User: The target is a DUF4333 domain-containing protein from Streptomyces, possibly just one domain of it: MTTRNGHTVSKDKLADTVAERLAATTGQAKPDITCPEALEGKADATTRCTLTAADGSTLGVTVTVSAVDGDNVDFDIKADDTPTPAS
The starting binder is this nanobody: EVQLVESGGGLVQPGGSLRLSCAASDYTGIPLVMGWYRQAPGKGREFVAAINIDGRTKYADSVKGRFTISRDNSKNTVYLQMNSLRAEDTAVYYCAAFGLLDGAALYWGQGTQVTVSS

Folding the sequences together gives this model.
């Protein structure tokens, strides 16, 4: 039997982590972040999450695992330069 | 209410320079991304340059090497230094900011006219 602890970061936990980091960096409240799937807790694993604004505009956010130390996973979080306006 | 206020537009000869500024007034915190777009008469709005909160930049190919974007996070202000201006740079330049304030939003300025003519 293989435990999943330390192998993946759930999509909901990942989204919350991204939201917390962006809030801290900007000095603002946590944004609405959606990540499409769990991310492997392995260096260089990457996924694309989406920030959805209240006005319906969106911004892509690239999340990359930068380090793994036991149960601790560090992320590099880079917001896109070009938002998508609401339709 | 958040407002983006552009300044620094005007009339300039080909080869000249202008420096655009845009301040995000009444913005609490720091916008995640600020940038510049432009719209020439009869054309769609096109991307010019953007700068992320961490200083990462992106430029349209048509302006690389001539335009430099920068920001001052203490003033929530973005700048566009435009050098070696050409007639095709004639447009209304719009400031844009994407930030997390009040559930996140994309904000636009009202635009400043840049005219490059002999």
């Amino acid at each position: 039997m293989t435990t999943r602890n330390g192998h993946t970061v759930s999509k909901d936990k990942l989204a919350d982590t991204v939201a917390e980091r962006l809030a801290a960096t900007t000095g603002q409240a946590k944004p609405d972040i959606t990540c499409p799937e769990a991310l492997e807790g392995k260096a260089d694993a990457t996924t694309r999450c989406t920030l959805t604004a209240a006005d319906g505009s969106t911004l892509g956010v690239t999340v990359t695992v930068s380090a793994v130390d036991g149960d601790n996973v560090d992320f590099d979080i880079k917001a896109d330069d070009t938002p998508t306006p609401a339709s | 209410e958040v407002q983006l206020v552009e300044s620094g537009g005007g009339l300039v000869q080909p080869g000249g320079s202008l420096r655009l500024s845009c301040a995000a007034s009444d913005y609490t915190g720091i916008p995640l991304v600020m940038g510049w777009y432009r719209q020439a008469p009869g054309k769609g709005r096109e991307f010019v340059a953007a700068i992320n909160i961490d200083g990462r930049t992106k430029y349209a190919d048509s302006v690389k090497g001539r335009f430099t974007i920068s920001r001052d996070n203490s003033k929530n202000t973005v700048y566009l230094q435009m050098n070696s201006l050409r007639a095709e740079d004639t447009a209304v330049y719009y400031c844009a900011a994407f930030g997390l304030l009040d559930g996140a939003a994309l904000y636009w300025g009202q635009g400043t006219q840049v005219t490059v003519s002999s």
How does it sit?

Reply: In the model, CDR1 lies by a target helix and the loop carrying Gln28, while CDR2 meets the target's Lys78 to Asp81. CDR3 covers a hydrophobic patch that includes the target's Leu22, Leu51 and Leu59. Numbering is sequential along each chain, with no antibody scheme. All structures and outcomes here are computed, and none has been confirmed by experiment.

User: The first candidate is G99S in CDR3, where the glycine has no steady target contact. What happens?

Reply: Computed binding goes up, and this becomes the running best. Ser99 only grazes the target's Gln28, and the binder's Leu101 loses its backbone hydrogen bond to that residue. The contacts don't explain the gain, though serine may steady the loop.

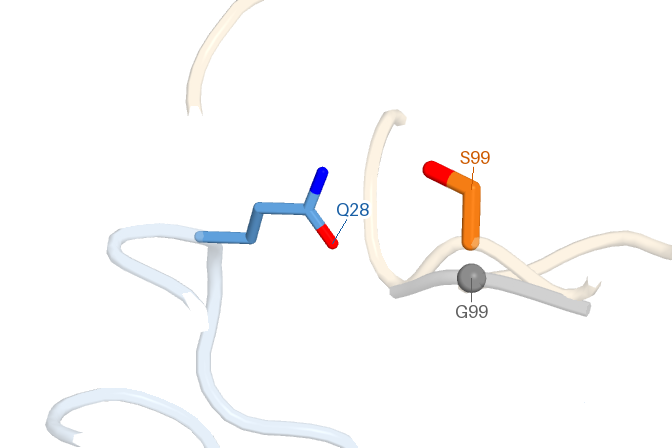
G99S is shown near Gln28, with the old side chain gray, the new one orange and target residues blue. Here and below, any dashes link polar atoms that lie close in one sampled model; only those that persist from model to model count as bonds in the text.

User: What about R56Y in CDR2? The arginine lies against the target's Lys78, hydrogen-bonds to the Ala79 backbone and forms a salt bridge with Asp81.

Reply: It comes out behind in the prediction. Tyr56 keeps only the Lys78 contact, and the binder's Asn52 loses its bond to the target's Asp80 backbone. Arginine's polar bonds apparently outweigh the cost of sitting near another positive charge.

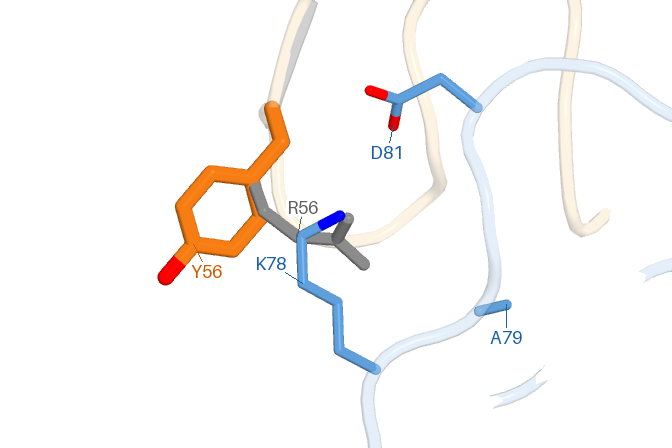
R56Y is shown with the target's Lys78, Ala79 and Asp81.

User: And T28E, G29R and N52S together? Thr28 makes a backbone hydrogen bond to the target's Gln28, Gly29 skims target residues 26 to 28, and Asn52 bonds to the target's Ala79, Asp80 and Asp81.

Reply: Computed binding goes down sharply, and the model cannot place the binder reliably. Serine may be too short for asparagine's bonds, but the changes can't be judged separately.

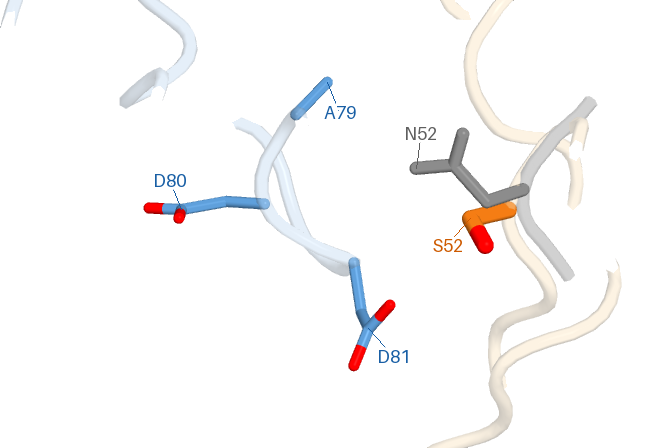
N52S is shown with the target's Ala79, Asp80 and Asp81.

User: How does V33I fare? That CDR1 valine rests against the target's Asp81.

Reply: Computed binding stays about level, so the valine remains. Ile33 also reaches the target's Leu59, but the binder's Leu32 loses that contact, and its Ala50 and Asn52 give up contacts too. Gains and losses seem to cancel.

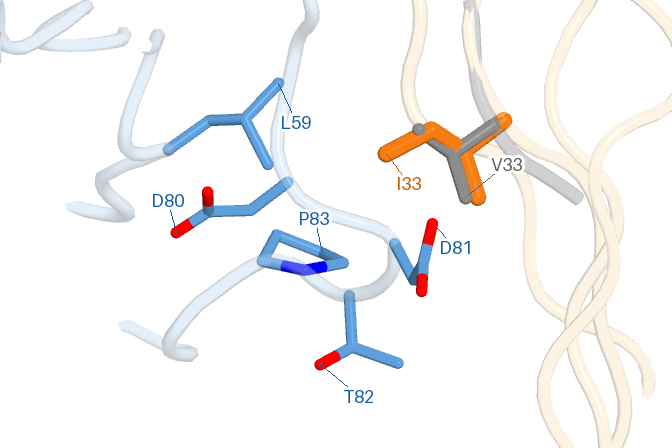
V33I is shown with the target's Leu59 and Asp80 to Pro83.

User: Take Y27F, V33R and L100Y. Tyr27 brushes the target's Gln28, and Val33 meets Asp81. Leu100 nestles among the target's Leu22, Thr26, Gln28 and Pro31, with a backbone bond to Gln28.

Reply: This candidate comes out far behind in the prediction, with no dependable binding pose. A charge near the hydrophobic patch or a bulky polar ring at 100 could be responsible.

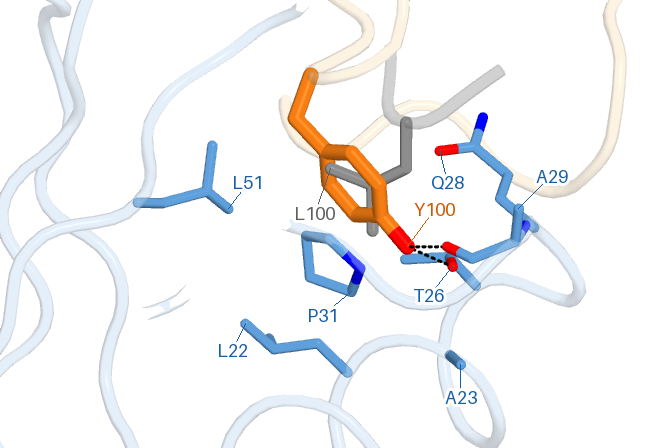
L100Y is shown with target residues including Leu22, Thr26, Gln28 and Pro31.

User: What of N52Y, R56Y and L106K? Asn52 and Arg56 bond to the target's Ala79 to Asp81 stretch, while Leu106 touches its Pro83 and makes a backbone bond to Asp55.

Reply: Computed binding goes down a long way, and the pose is uncertain. R56Y already costs something alone, and replacing Asn52 as well probably strips CDR2 of its polar grip. The lysine's share is unknown.

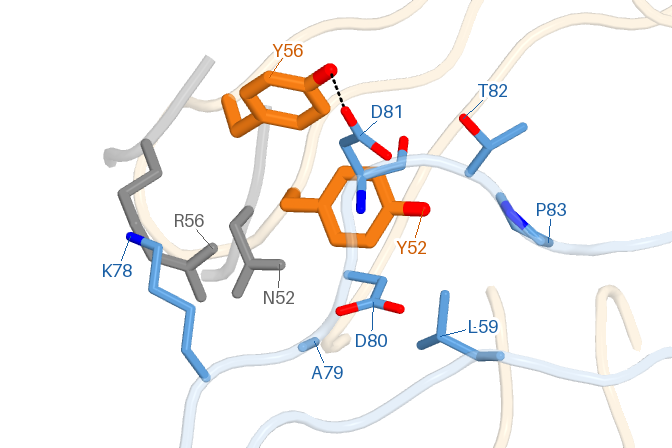
N52Y and R56Y are shown with the target's Leu59 and Lys78 to Pro83.

User: And Y27T alone? The CDR1 tyrosine makes only light contact with the target's Gln28.

Reply: It comes out ahead in the prediction and joins G99S in the running best. Thr27 touches Gln28 just as lightly, so the contacts offer no explanation. A small polar side chain may suit this edge better than an underused ring.

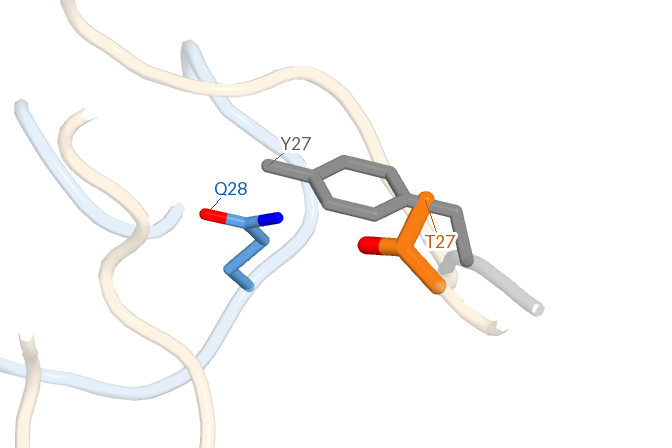
Y27T is shown beside the target's Gln28.

User: Consider L32P, L100F and G103L. Leu32 contacts the target's Thr26, Leu59 and Ala79, Leu100 sits by its Leu22 and Pro31, and Gly103 pairs backbones with its Ala54.

Reply: Computed binding goes down steeply. Phe100 keeps leucine's contacts and adds the target's Leu51, but Pro32 retains only Thr26. Leu103 touches Ala54 without the backbone bond, and the binder's 105 and 106 lose hold of the target's Asp55. Those losses plausibly outweigh the ring's added contact.

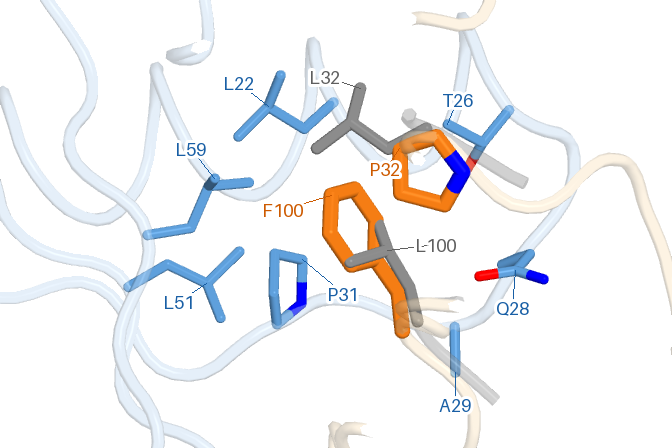
L100F and L32P are shown with target residues including Leu22, Thr26, Leu51 and Leu59.

User: What does G29T do? This CDR1 glycine skims the target's Thr26, Gly27 and Gln28.

Reply: The prediction puts it far behind. Thr29 presses against Gln28, and the binder's Thr28, Ile30 and Leu100 all lose backbone hydrogen bonds to that part of the target. Glycine's small size and flexibility probably let the backbones approach closely.

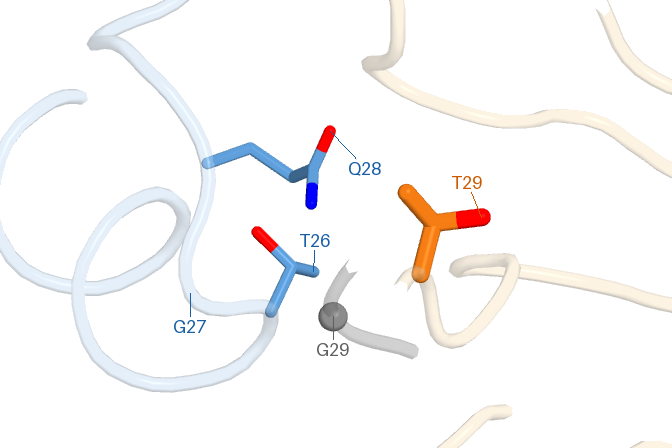
G29T is shown with the target's Thr26, Gly27 and Gln28.

User: How about I30N, V33I and F98Y? Ile30 pairs backbones with the target's Thr26, Val33 meets Asp81, and Phe98 lies over its Leu51, Ala53, Leu59 and Pro83.

Reply: Computed binding goes up, and all three enter the running best. Asn30 keeps the backbone bond, and Ile33 takes over the Leu59 contact from the binder's Leu32. Tyr98 loses Ala53 but hydrogen-bonds to the target's Ser57. That bond is a plausible contributor, since V33I alone makes little difference, but the tyrosine isn't isolated from I30N.

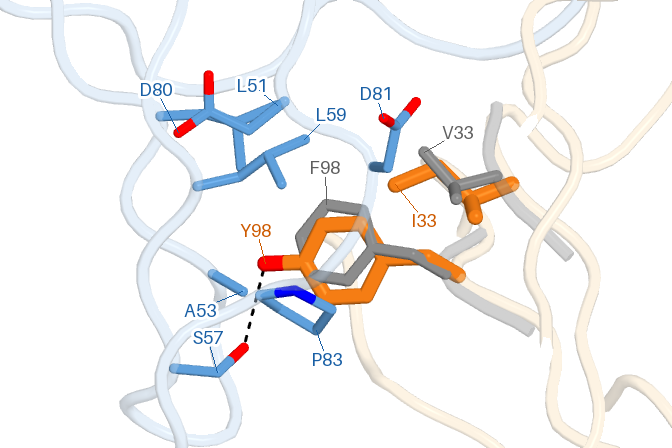
F98Y and V33I are shown with target residues including Leu51, Ser57, Leu59 and Asp81.

User: And S99A, where the serine just grazes the target's Gln28?

Reply: This comes out behind in the prediction. Ala99 grazes Gln28 too, and the binder's Leu100 even gains a backbone bond to the target's Ala29, so the contacts don't account for it. With serine ahead of both glycine and alanine, its hydroxyl may help shape CDR3.

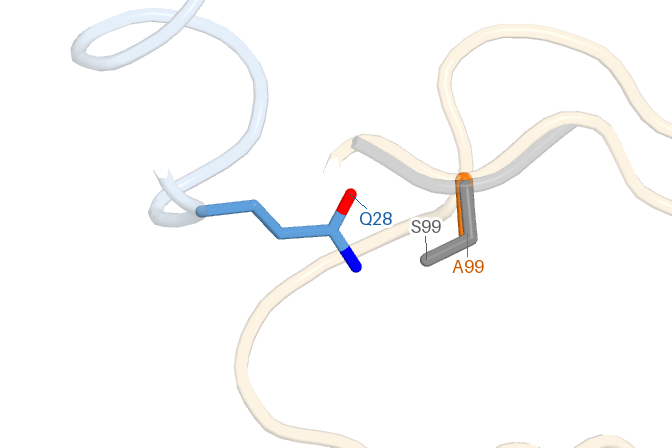
S99A is shown near the target's Gln28.

User: What about Y98A, S99D and L101F? Tyr98 covers the hydrophobic patch and bonds to the target's Ser57, while Ser99 and Leu101 lie by its Gln28.

Reply: Computed binding goes down heavily, and no reliable pose emerges. Removing the ring likely leaves the patch uncovered, though the other changes may contribute.

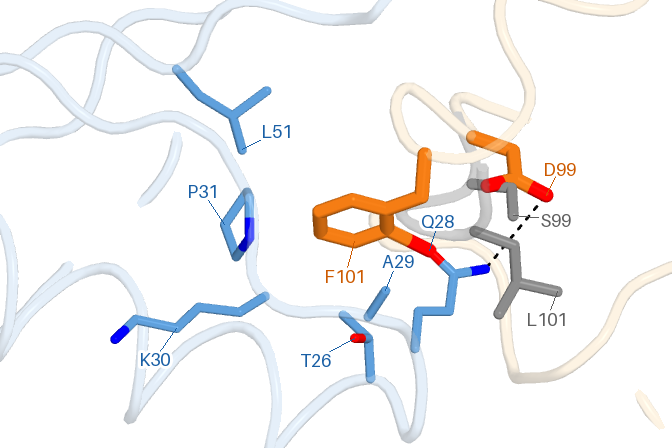
L101F and S99D are shown with target residues including Thr26, Gln28 and Pro31.

User: Take N30D, Y98W and L101W. Asn30 pairs backbones with the target's Thr26, Tyr98 spans its Leu51, Leu59 and Pro83, and Leu101 leans on its Gln28.

Reply: The candidate comes out far behind in the prediction, its placement unresolved. The tryptophans may be too bulky, or the new charge unwelcome.

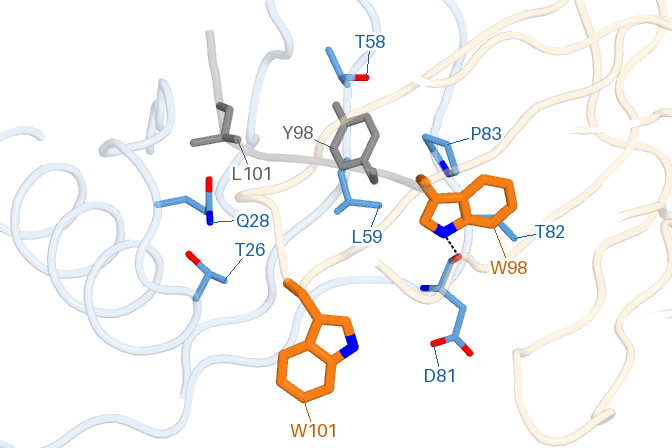
Y98W and L101W are shown with target residues including Gln28, Leu59 and Pro83.

User: How do I33L, R56Y and Y98F fare? Ile33 touches the target's Leu59 and Asp81, Arg56 forms the salt bridge to Asp81, and Tyr98 bonds to its Ser57.

Reply: Computed binding goes down. Leu33 adds the target's Thr82, and Phe98 regains Ala53 but loses the Ser57 bond. Tyr56 lacks the salt bridge, and the binder's Asn52 loses its bonds to the target backbone. R56Y could explain the drop by itself, so this doesn't establish the value of the hydroxyl at 98.

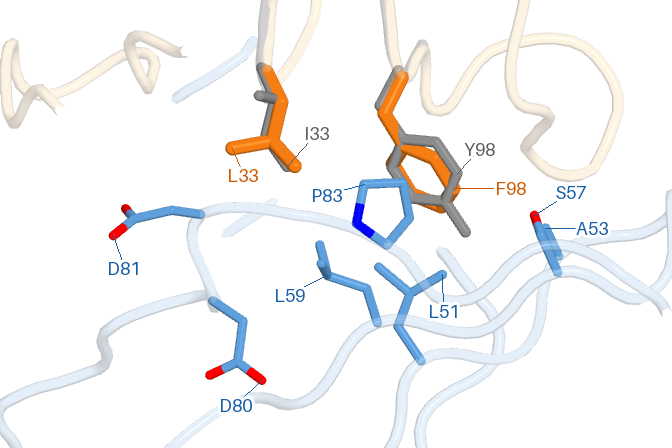
Y98F and I33L are shown with target residues including Ala53, Ser57, Leu59 and Asp81.

User: And A104P in CDR3? The alanine touches the target's Ala53 and pairs backbones with Ala54.

Reply: It comes out behind in the prediction. Pro104 reaches the target's Leu51, but the Ala54 backbone bonds from binder positions 103 and 104 disappear, as does Tyr98's bond to the target's Ser57. Proline has no backbone NH and restricts the chain, which likely disrupts the pairing.

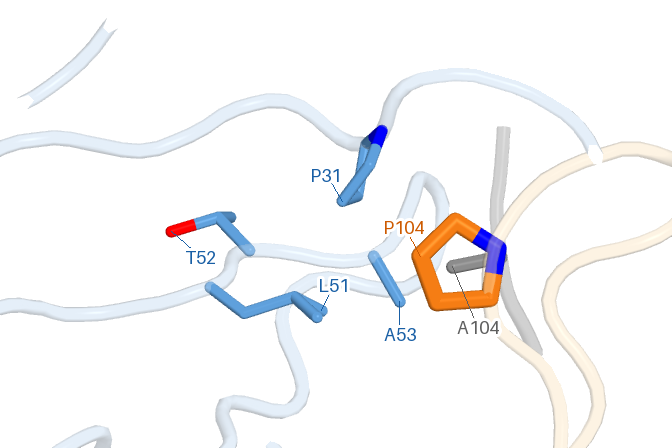
A104P is shown with the target's Pro31, Leu51, Thr52 and Ala53.

User: What of P31V, Y98Q and L101R? The binder's Pro31 brushes the target's Gln28, Leu101 rests against it, and Tyr98 covers the hydrophobic patch.

Reply: Computed binding goes down markedly, and the model is unsure where the binder sits. Glutamine is probably a poor substitute for a ring over leucines, but no single change can be blamed.

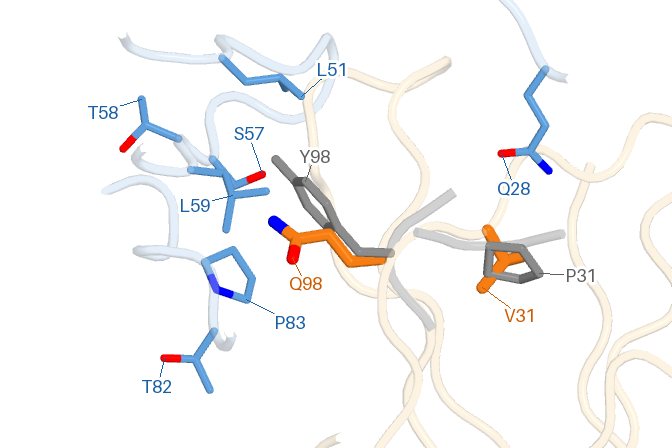
Y98Q and P31V, laid onto the earlier design's pose, are shown with target residues including Gln28, Leu51 and Leu59.

User: And I33N, S99R and L106Y? Ile33 contacts the target's Leu59 and Asp81, Ser99 lies near its Gln28, and Leu106 touches its Pro83 and bonds to Asp55 through the backbone.

Reply: This comes out far behind in the prediction, without a trustworthy pose. Asparagine may suit Leu59 poorly, and the larger side chains may crowd CDR3.

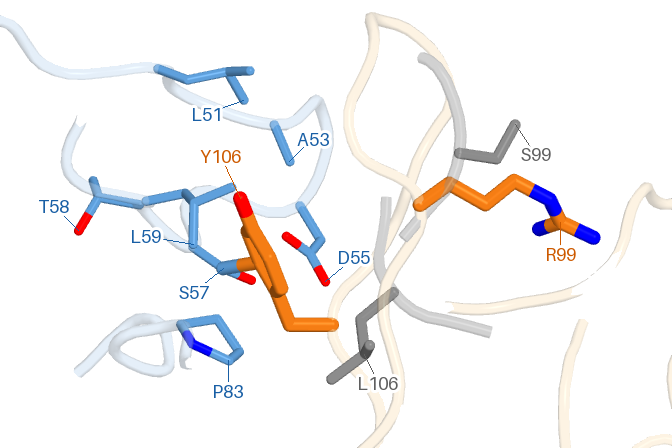
L106Y and S99R are shown with target residues including Leu51, Asp55, Leu59 and Pro83.

User: Which design is best overall?

Reply: The one carrying Y27T, I30N, V33I, F98Y and G99S: EVQLVESGGGLVQPGGSLRLSCAASDTTGNPLIMGWYRQAPGKGREFVAAINIDGRTKYADSVKGRFTISRDNSKNTVYLQMNSLRAEDTAVYYCAAYSLLDGAALYWGQGTQVTVSS
It comes out far ahead of the start in the prediction, with a confidently modelled interface.

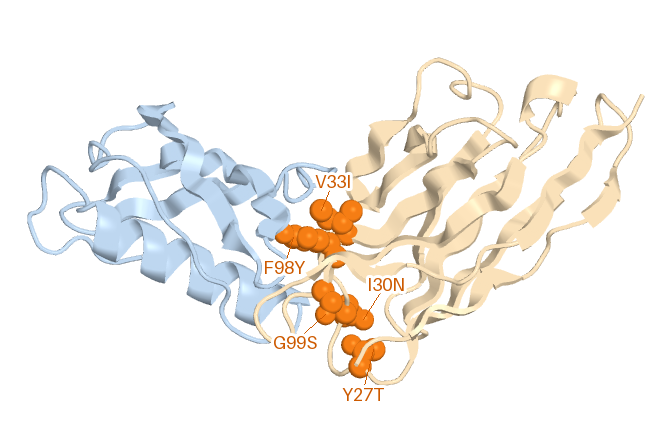
The final complex is shown with the target pale blue, the binder pale orange and the changed side chains as orange spheres.

User: So what does this target want from a binder?

Reply: The predictions favor hydrophobic packing bordered by hydrogen bonds. The binder's Tyr98 covers the target's Leu51, Leu59 and Pro83 while reaching Ser57. Leucines at binder positions 32 and 100 and isoleucine or valine at 33 complete the packing. In CDR2, Arg56 supplies a positive charge for the target's Asp81, and Asn52 bonds to the nearby backbone.

They also favor threonine at binder position 27, serine at 99, glycine at 29 to allow backbone bonds to the target's Thr26 and Gln28, and Gly103 and Ala104 to pair with its Ala54. They disfavor threonine at 29, proline at 104 and tyrosine in place of Arg56. Swapping the ring at 98 for alanine, glutamine or tryptophan also looks risky, though that evidence comes only from combined changes.